Q: Which surface of the ribonuclease VapC does this nanobody cover?

Target: MLVFDTTFLLDYLDGVDATADYLAANEAKPFHAVSLSLFEVYRGAAQAGGSDQLETAADGLAWLDALPLTEPAAREAALIEASLLDDGACVNLGDTLIAGVCRHHDARIVTRDDHFDRVPGLDVETY

Starting nanobody: EVQLLESGGGEVQPGGSLRLSCAASGFTIGKYILSWYRQAPGKQREWVSVILPIGLTSYAESVKGRFTISRDNAKNTLYLQMSSLRAEDTAVYYCAKRGGSSDDDELHYWGQGTLVTVKP

Backbone model:
């Protein structure tokens, strides 16, 4: 199970070749995005061009299955935040919630950023 | 309902060409990841090529430079142009749609396949 974060989704919509290569190399695996990452993409599109731009972005991402922030995923996110605070690390709320969903599903998160490397028990891959 | 119907297979000499078609219904092909797969007798199904919604394409190394994937969104049809065919290309060819934002849990939706035979 692969989960693409906001950075991957934005690069994909911009036509970055590395995203195409990644999807082709992993075609046998399920493709997901956390709803919060989709919100981050959609809010940028809505701010740039309203409902028309949002619909264009949504059409471009129709190949994904969305993962919701469920009650069990929220528990995972709370444990992640507590662990990071014990280590003196700062991670923003959005990344913590995304990590909670991914860890709840034992998913690999695919991202350009290294922010997720600090999360215990999270499988992270860059592209 | 998602349906995929391949056509265009047949017998061809080595070095020959064929164009496969996949007529799609029940979804808009331009919104989804579309692929060609093939299965040779006694072998497992293998990936051949993919086209992404944004138009980017990729190919298995064994077919790169000889096969071209394309689509016609107005006809809702996926294509595979095959050239410089070899005996090892003999297989049943399937088009496939990847699952999307639907609640359906199918990773791929498959056509029935079309047979390509390259004479030895």
């Amino acid at each position: 199970m692969l989960v693409f974060d906001t950075t991957f989704l934005l690069d994909y919509l911009d036509g970055v070749d590395a995203t195409a290569d990644y999807l082709a190399a992993n075609e046998a695996k399920p493709f997901h995005a956390v709803s919060l990452s989709l919100f981050e993409v959609y809010r940028g599109a809505a701010q740039a061009g309203g409902s028309d731009q949002l619909e264009t972005a949504a059409d471009g991402l129709a190949w994904l299955d969305a993962l919701p922030l469920t009650e069990p995923a929220a528990r995972e996110a709370a444990l992640i935040e507590a662990s990071l605070l014990d280590d003196g690390a700062c991670v923003n709320l959005g990344d913590t919630l995304i990590a909670g969903v991914c860890r709840h599903h034992d998913a690999r998160i695919v991202t350009r950023d290294d922010h997720f490397d600090r999360v215990p028990g999270l499988d992270v891959e860059t592209y | 309902e998602v349906q995929l119907l391949e056509s265009g297979g047949g017998e061809v000499q080595p070095g020959g060409s064929l164009r496969l078609s996949c007529a799609a219904s029940g979804f808009t092909i331009g919104k989804y990841i579309l692929s060609w797969y093939r299965q040779a007798p006694g072998k497992q199904r293998e990936w051949v090529s993919v086209i992404l919604p944004i138009g980017l394409t990729s190919y298995a190394e064994s077919v790169k430079g000889r096969f071209t994937i394309s689509r016609d969104n107005a006809k809702n049809t996926l294509y595979l142009q095959m050239s410089s065919l070899r005996a090892e290309d003999t297989a049943v060819y399937y088009c496939a749609k990847r699952g999307g934002s639907s609640d359906d849990d199918e990773l791929h939706y498959w056509g029935q396949g079309t047979l390509v035979t390259v004479k030895p």

A: It covers a patch of helices, loops and strand where the target's aromatic Tyr12, Phe31 and Trp63 lie alongside its small Ala20 and Ala24 and acidic Glu27 and Asp59. The nanobody meets it with all three CDRs and the framework residues Tyr37 and Trp47. Numbering runs sequentially along each chain, without an antibody scheme. All structures and binding outcomes here are computed, not measured.

Q: What is expected of G99F with L107Q, taking the starting design as the reference?

A: Binding is likely impaired. In the reference's CDR3, Gly99 has no steady target contact, while Leu107 rests against the target's Ala28 and Lys29. The mutant cannot be placed reliably, so contacts don't reveal which substitution is responsible.

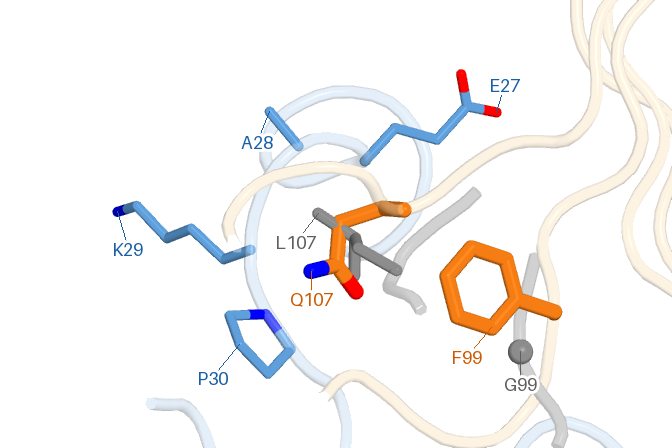
G99F and L107Q near target Glu27, Ala28, Lys29 and Pro30, with old side chains gray, new ones orange and target residues blue. Each close-up shows one of several predicted models, with close polar atoms joined by dashes; the text counts only contacts that most of the models share.

Q: Does L52G with L107F weaken or strengthen the grip?

A: It is predicted to weaken it greatly. Leu52 in CDR2 nestles against the target's Tyr12, Ala20 and Leu23, and glycine would plausibly leave a hollow there. However, CDR3 loses Leu107 at the same time, and no dependable pose emerges to separate the effects.

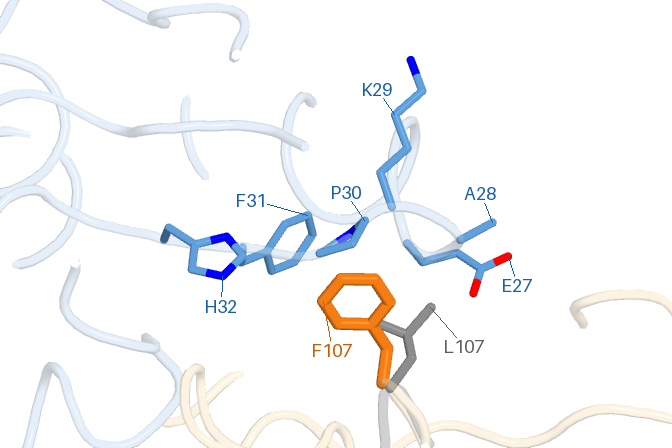
L107F laid onto the reference's pose, beside target residues Glu27 through His32.

Q: How is binding affected by L56T with G100R?

A: Very positively, by prediction, and this mutant becomes the reference. Gly100 in CDR3 only grazes the target, whereas arginine lies against its Trp63, hydrogen-bonds to the backbone of Ala62 and Leu64, and forms a salt bridge with Asp65. In CDR2, Thr56 keeps leucine's contact with target Ala20 but loses Gly15. The binder's Ser58 and Ser101 gain hydrogen bonds to target Asp21 and Asp65 respectively, while its Val50 leaves target Ala24. Arginine looks like the main contributor, though this pair alone cannot establish that.

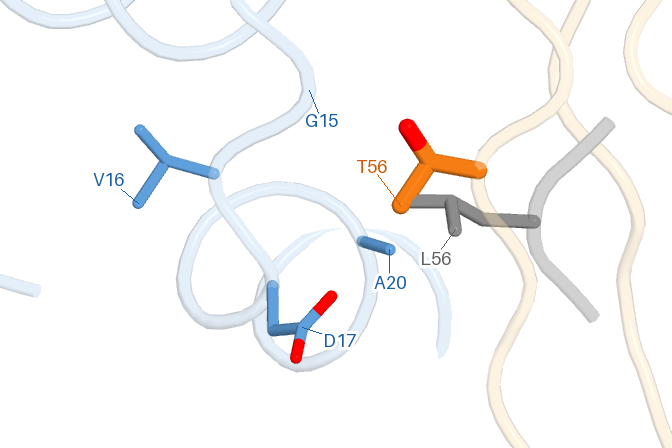
L56T beside target Gly15, Val16, Asp17 and Ala20.

Q: Is the mutant with R100Y and S101D predicted to be the better binder?

A: No, it is predicted to be far worse. Tyr100 merely brushes the target's Leu64 and Asp65, giving up arginine's salt bridge and backbone bonds, and Asp101 loses serine's hydrogen bonds to Asp65. Contacts elsewhere shift both ways. Removing a positive charge and adding a negative one near a carboxylate is probably costly.

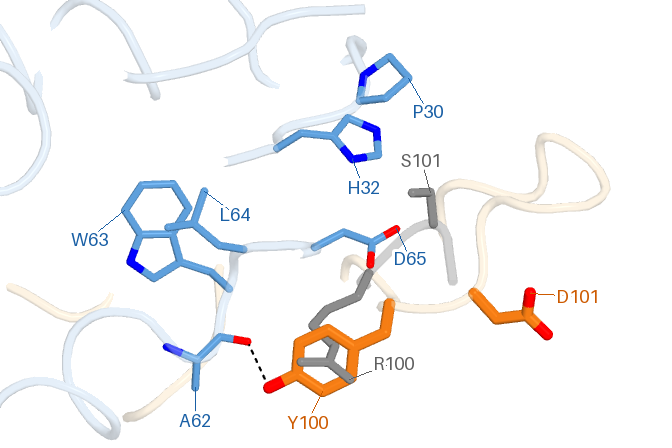
R100Y and S101D with target Ala62, Trp63, Leu64 and Asp65.

Q: Does L52N with R98F leave binding unchanged?

A: No, predicted binding drops sharply, with no trustworthy pose. Arg98 in CDR3 hydrogen-bonds to the backbone of target Glu27 and Lys29 and leans on target Phe31. A phenylalanine side chain cannot make those bonds, and Asn52 brings a polar amide to a largely nonpolar patch. Either could hurt.

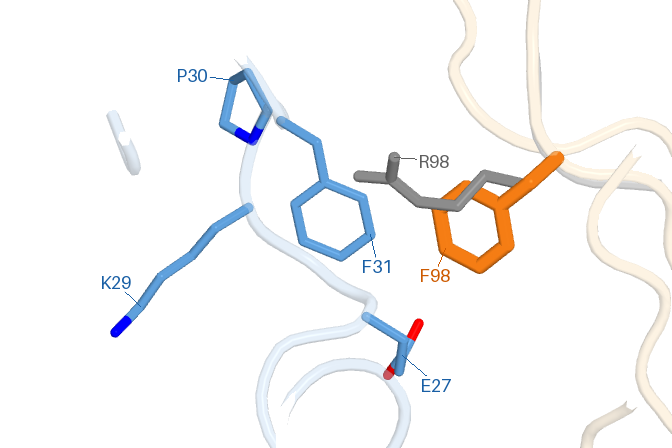
R98F laid onto the reference's pose, with target Glu27, Lys29, Pro30 and Phe31.

Q: Does K31R with L52F undermine what the reference already does well?

A: No, it is predicted to build on it, and both substitutions carry forward. In CDR1, Arg31 keeps lysine's salt bridge to target Asp59 and also reaches Ala62. Phe52 meets the same target residues as leucine, Tyr12, Ala20 and Leu23, perhaps filling the space more fully. The binder's Thr56 shifts from target Ala20 to Gly15. The gain belongs to the pair.

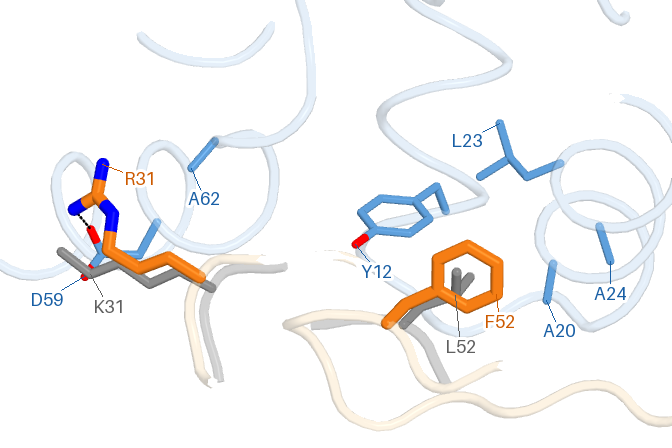
L52F and K31R with target Tyr12, Ala20, Leu23, Asp59 and Ala62.

Q: What is the expected outcome of R31P with T56P?

A: Binding is likely much impaired. Proline cannot replace Arg31's salt bridge to target Asp59, and Thr56's contact with target Gly15 is also at stake. The prolines may distort CDR1 and CDR2, but the pose is too uncertain to tell.

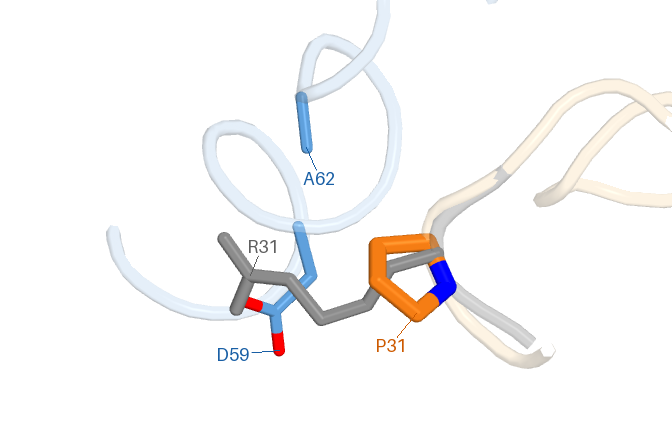
R31P beside target Asp59 and Ala62.

Q: Does R31H alone tighten or loosen the grip?

A: It loosens the modelled grip. His31 only skims the target's Asp59, Ala62 and Trp63, and the salt bridge disappears. Being shorter and mostly uncharged, histidine seems a poorer partner for that aspartate than arginine or lysine.

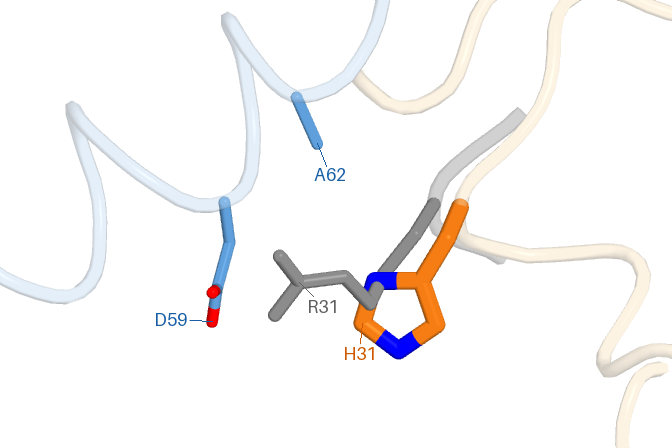
R31H beside target Asp59 and Ala62.

Q: How does S101P affect binding?

A: Hardly at all in the prediction, so the reference keeps serine. Ser101 in CDR3 hydrogen-bonds to target Asp65 through both backbone and side chain, while proline simply sits against it. Those bonds may add little, or proline's packing and rigidity may compensate.

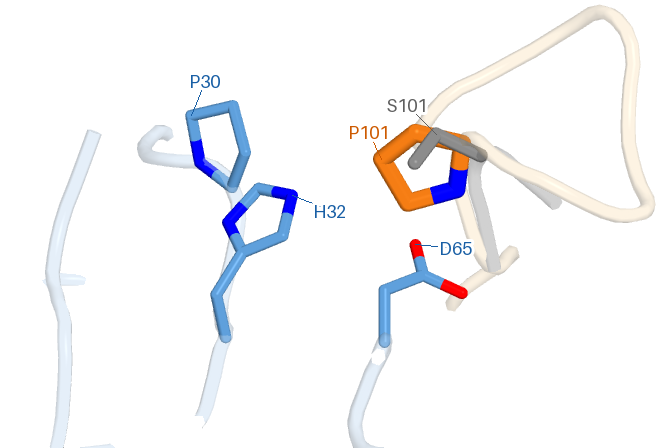
S101P with target Pro30, His32 and Asp65.

Q: Is R98N predicted to make a better binder?

A: No, a far worse one is predicted, with no reliable placement. This single substitution isolates the importance of Arg98. Asparagine can donate hydrogen bonds, but it is uncharged and probably too short to reach the target's backbone at Glu27 and Lys29 or cover its Phe31.

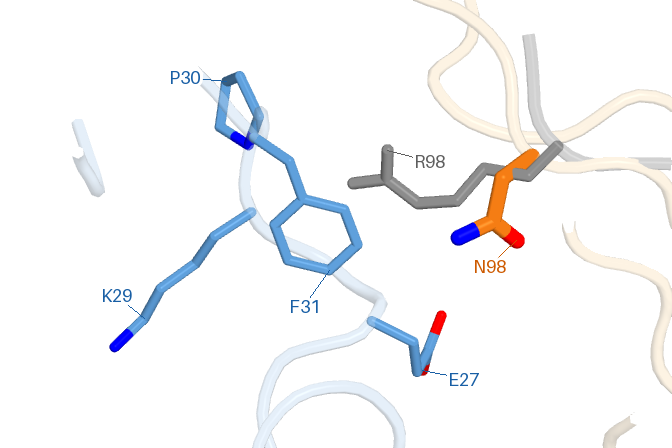
R98N with target Glu27, Lys29, Pro30 and Phe31.

Q: Does binding stay the same with G99N?

A: No, computed binding goes up, and Asn99 joins the reference. Neither glycine nor asparagine holds a steady target contact here. Nearby, the binder's Arg100 trades its hydrogen bond to target Leu64 and salt bridge to Asp65 for packing against both, and its Leu107 gains contact with target Lys29. These shifts don't clearly explain the gain, though an effect on CDR3's shape is possible.

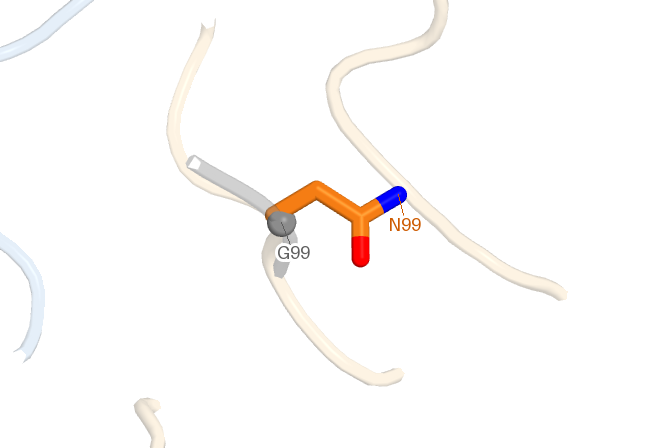
G99N, with no target residue close enough to be drawn.

Q: Does I54V undercut the reference?

A: No, it is expected to keep pace, and isoleucine stays. Both side chains at this CDR2 position touch the target's Tyr12 and Leu13, so the extra carbon seems dispensable. The binder's Leu107 loses target Lys29 without evident cost.

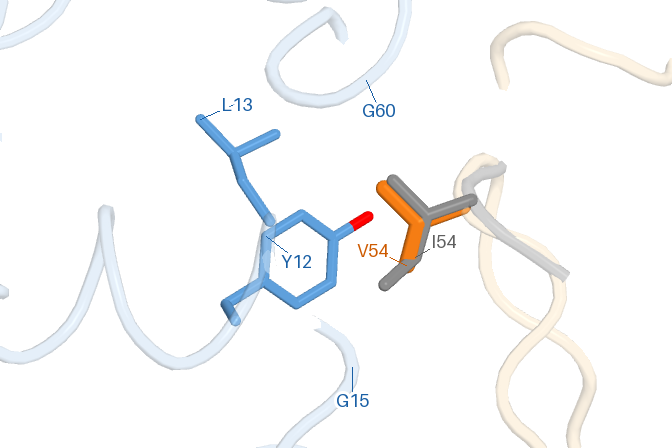
I54V with target Tyr12, Leu13, Gly15 and Gly60.

Q: What is expected of R100Y on its own?

A: Binding is likely far below the reference's. Arg100 lies along the target's Trp63, Leu64 and Asp65, whereas tyrosine meets Ala62 and Trp63. The binder's Ser101 and Ser102 each lose a hydrogen bond to Asp65, suggesting that arginine helps hold this stretch of CDR3 against the acid.

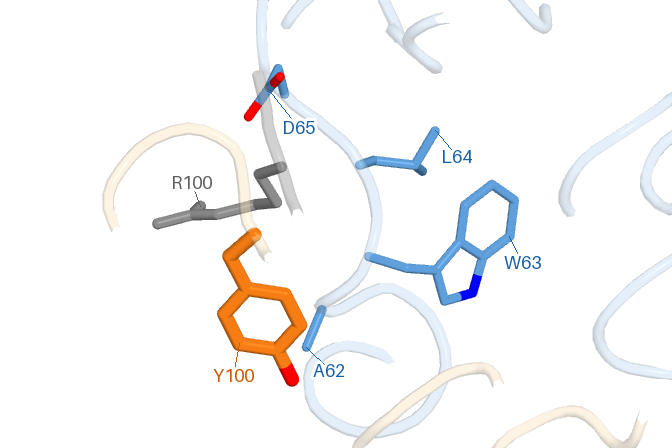
R100Y with target Ala62, Trp63, Leu64 and Asp65.

Q: Does R100D strengthen or weaken the hold?

A: It weakens the predicted hold severely. Asp100 scarcely reaches target Ala62 and is plausibly repelled by target Asp65. The same two serine bonds vanish, as does the one from the binder's His108 to target Glu27.

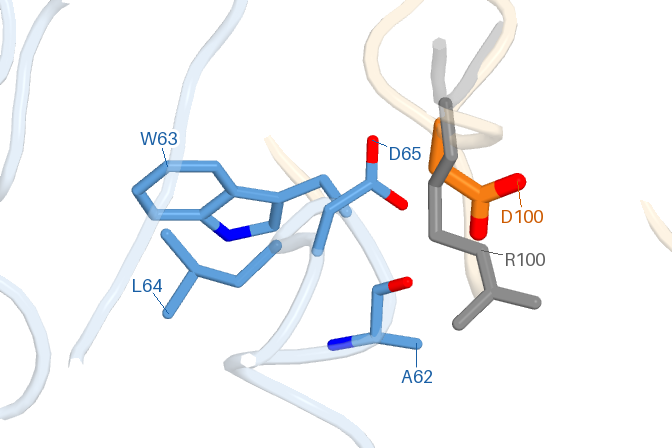
R100D with target Ala62, Trp63, Leu64 and Asp65.

Q: How does binding respond to I54L with R100I?

A: Very negatively, as modelled. Leu54 keeps the target's Tyr12 and Leu13 and adds Gly60, while Ile100 keeps Trp63 and Asp65 but loses Leu64. In CDR2, Pro53, Thr56 and Ser58 lose contacts with target Gly60, Gly15 and Asp21 respectively. Arginine's missing charge, a disturbed CDR2 or both could be responsible.

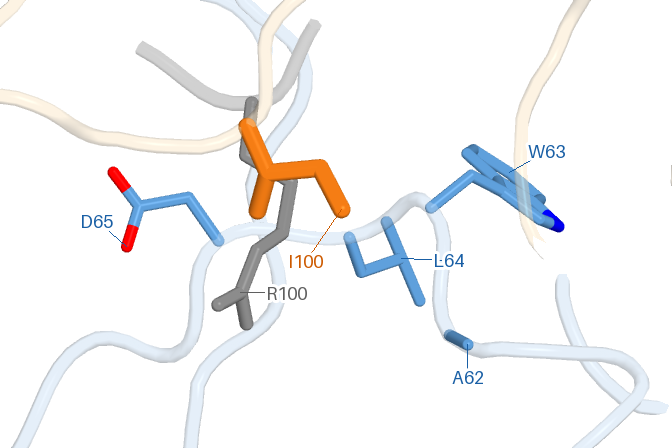
R100I with target Ala62, Trp63, Leu64 and Asp65.

Q: Is the mutant with R31K and R100H predicted to bind better?

A: No, it is predicted worse. Lys31 retains the salt bridge to target Asp59 but lets go of Ala62. His100 touches target Trp63 and hydrogen-bonds to Asp65 and the Ala62 backbone, while the binder's Ser102 and His108 each lose a hydrogen bond. Histidine's polar contacts may explain why the drop is smaller than with other replacements for Arg100.

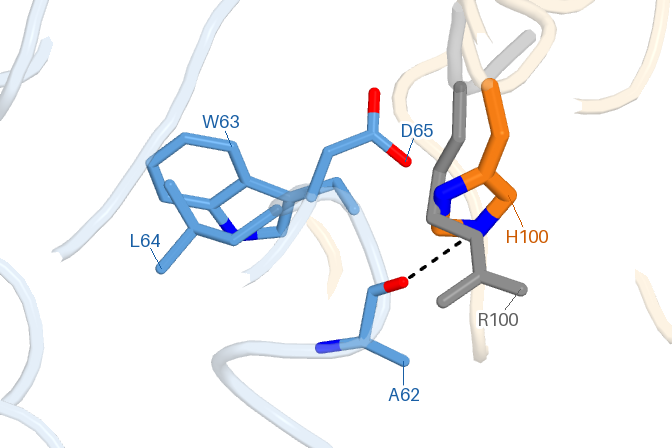
R100H with target Ala62, Trp63, Leu64 and Asp65.

Q: Is binding unchanged by I54L with R98D?

A: No, computed binding falls steeply, and the nanobody adopts a different pose. Asp98 loses arginine's hold on the target's Glu27, Lys29 and Phe31, and only grazes Asp14 and Gly15. Leu54 now meets target Leu23 and Trp63, with a backbone hydrogen bond to Tyr12. Given R98N, losing arginine is the likelier cause, although I54L is never tested alone.

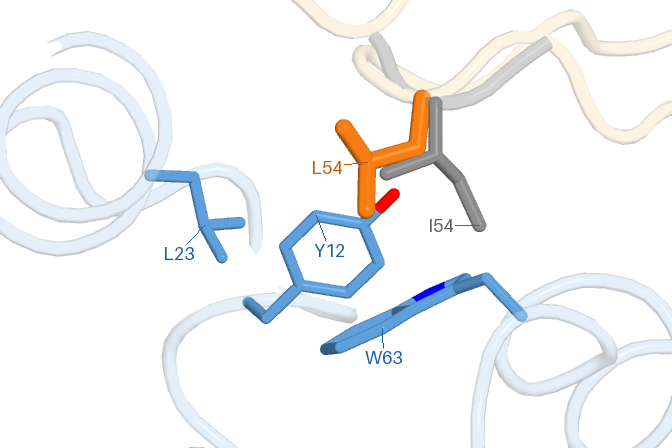
I54L with the old binder laid onto the new pose, beside target Tyr12, Leu23 and Trp63.

Q: Which design comes out best overall?

A: The one carrying K31R, L52F, L56T, G99N and G100R. It is predicted to bind far better than the starting nanobody, and its interface is modelled with confidence.

Final nanobody: EVQLLESGGGEVQPGGSLRLSCAASGFTIGRYILSWYRQAPGKQREWVSVIFPIGTTSYAESVKGRFTISRDNAKNTLYLQMSSLRAEDTAVYYCAKRNRSSDDDELHYWGQGTLVTVKP

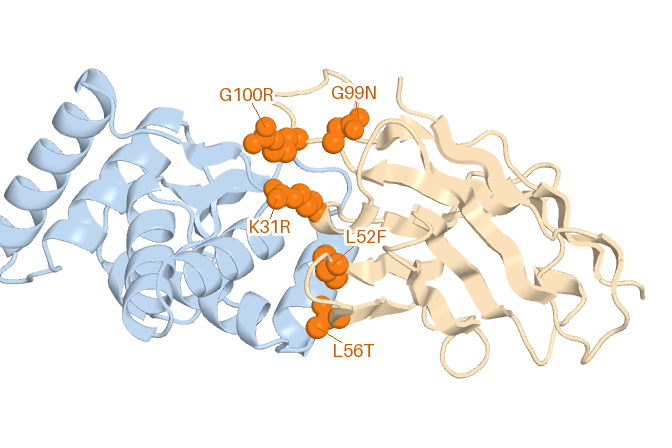
The whole final complex, with the target pale blue, the binder pale orange and side chains that differ from the start as orange spheres.

Q: What does this target want from a binder?

A: The predictions favor long, positive side chains at three binder positions: Arg31 beside target Asp59, Arg98 against the target's Phe31 and its backbone at Glu27 and Lys29, and Arg100 along its Trp63, Leu64 and Asp65. They also favor hydrophobic packing from CDR2, with a bulky residue such as phenylalanine at 52 and isoleucine or valine at 54, around target Tyr12.

In support, the binder's Ile33 and Pro53 touch target Trp63, its Tyr37 and His108 bond to Glu27, and its serines bond to Asp21 and Asp65. Asparagine is favored at binder position 99 despite having no steady contact, and 101 tolerates proline.

The predictions argue against replacing Arg98 or Arg100, putting histidine at 31, or bringing acidic side chains to this acidic surface. Glycine or asparagine at 52, prolines at 31 and 56, Phe99, Leu54 and replacements for Leu107 also fare poorly, though that evidence comes only from paired substitutions.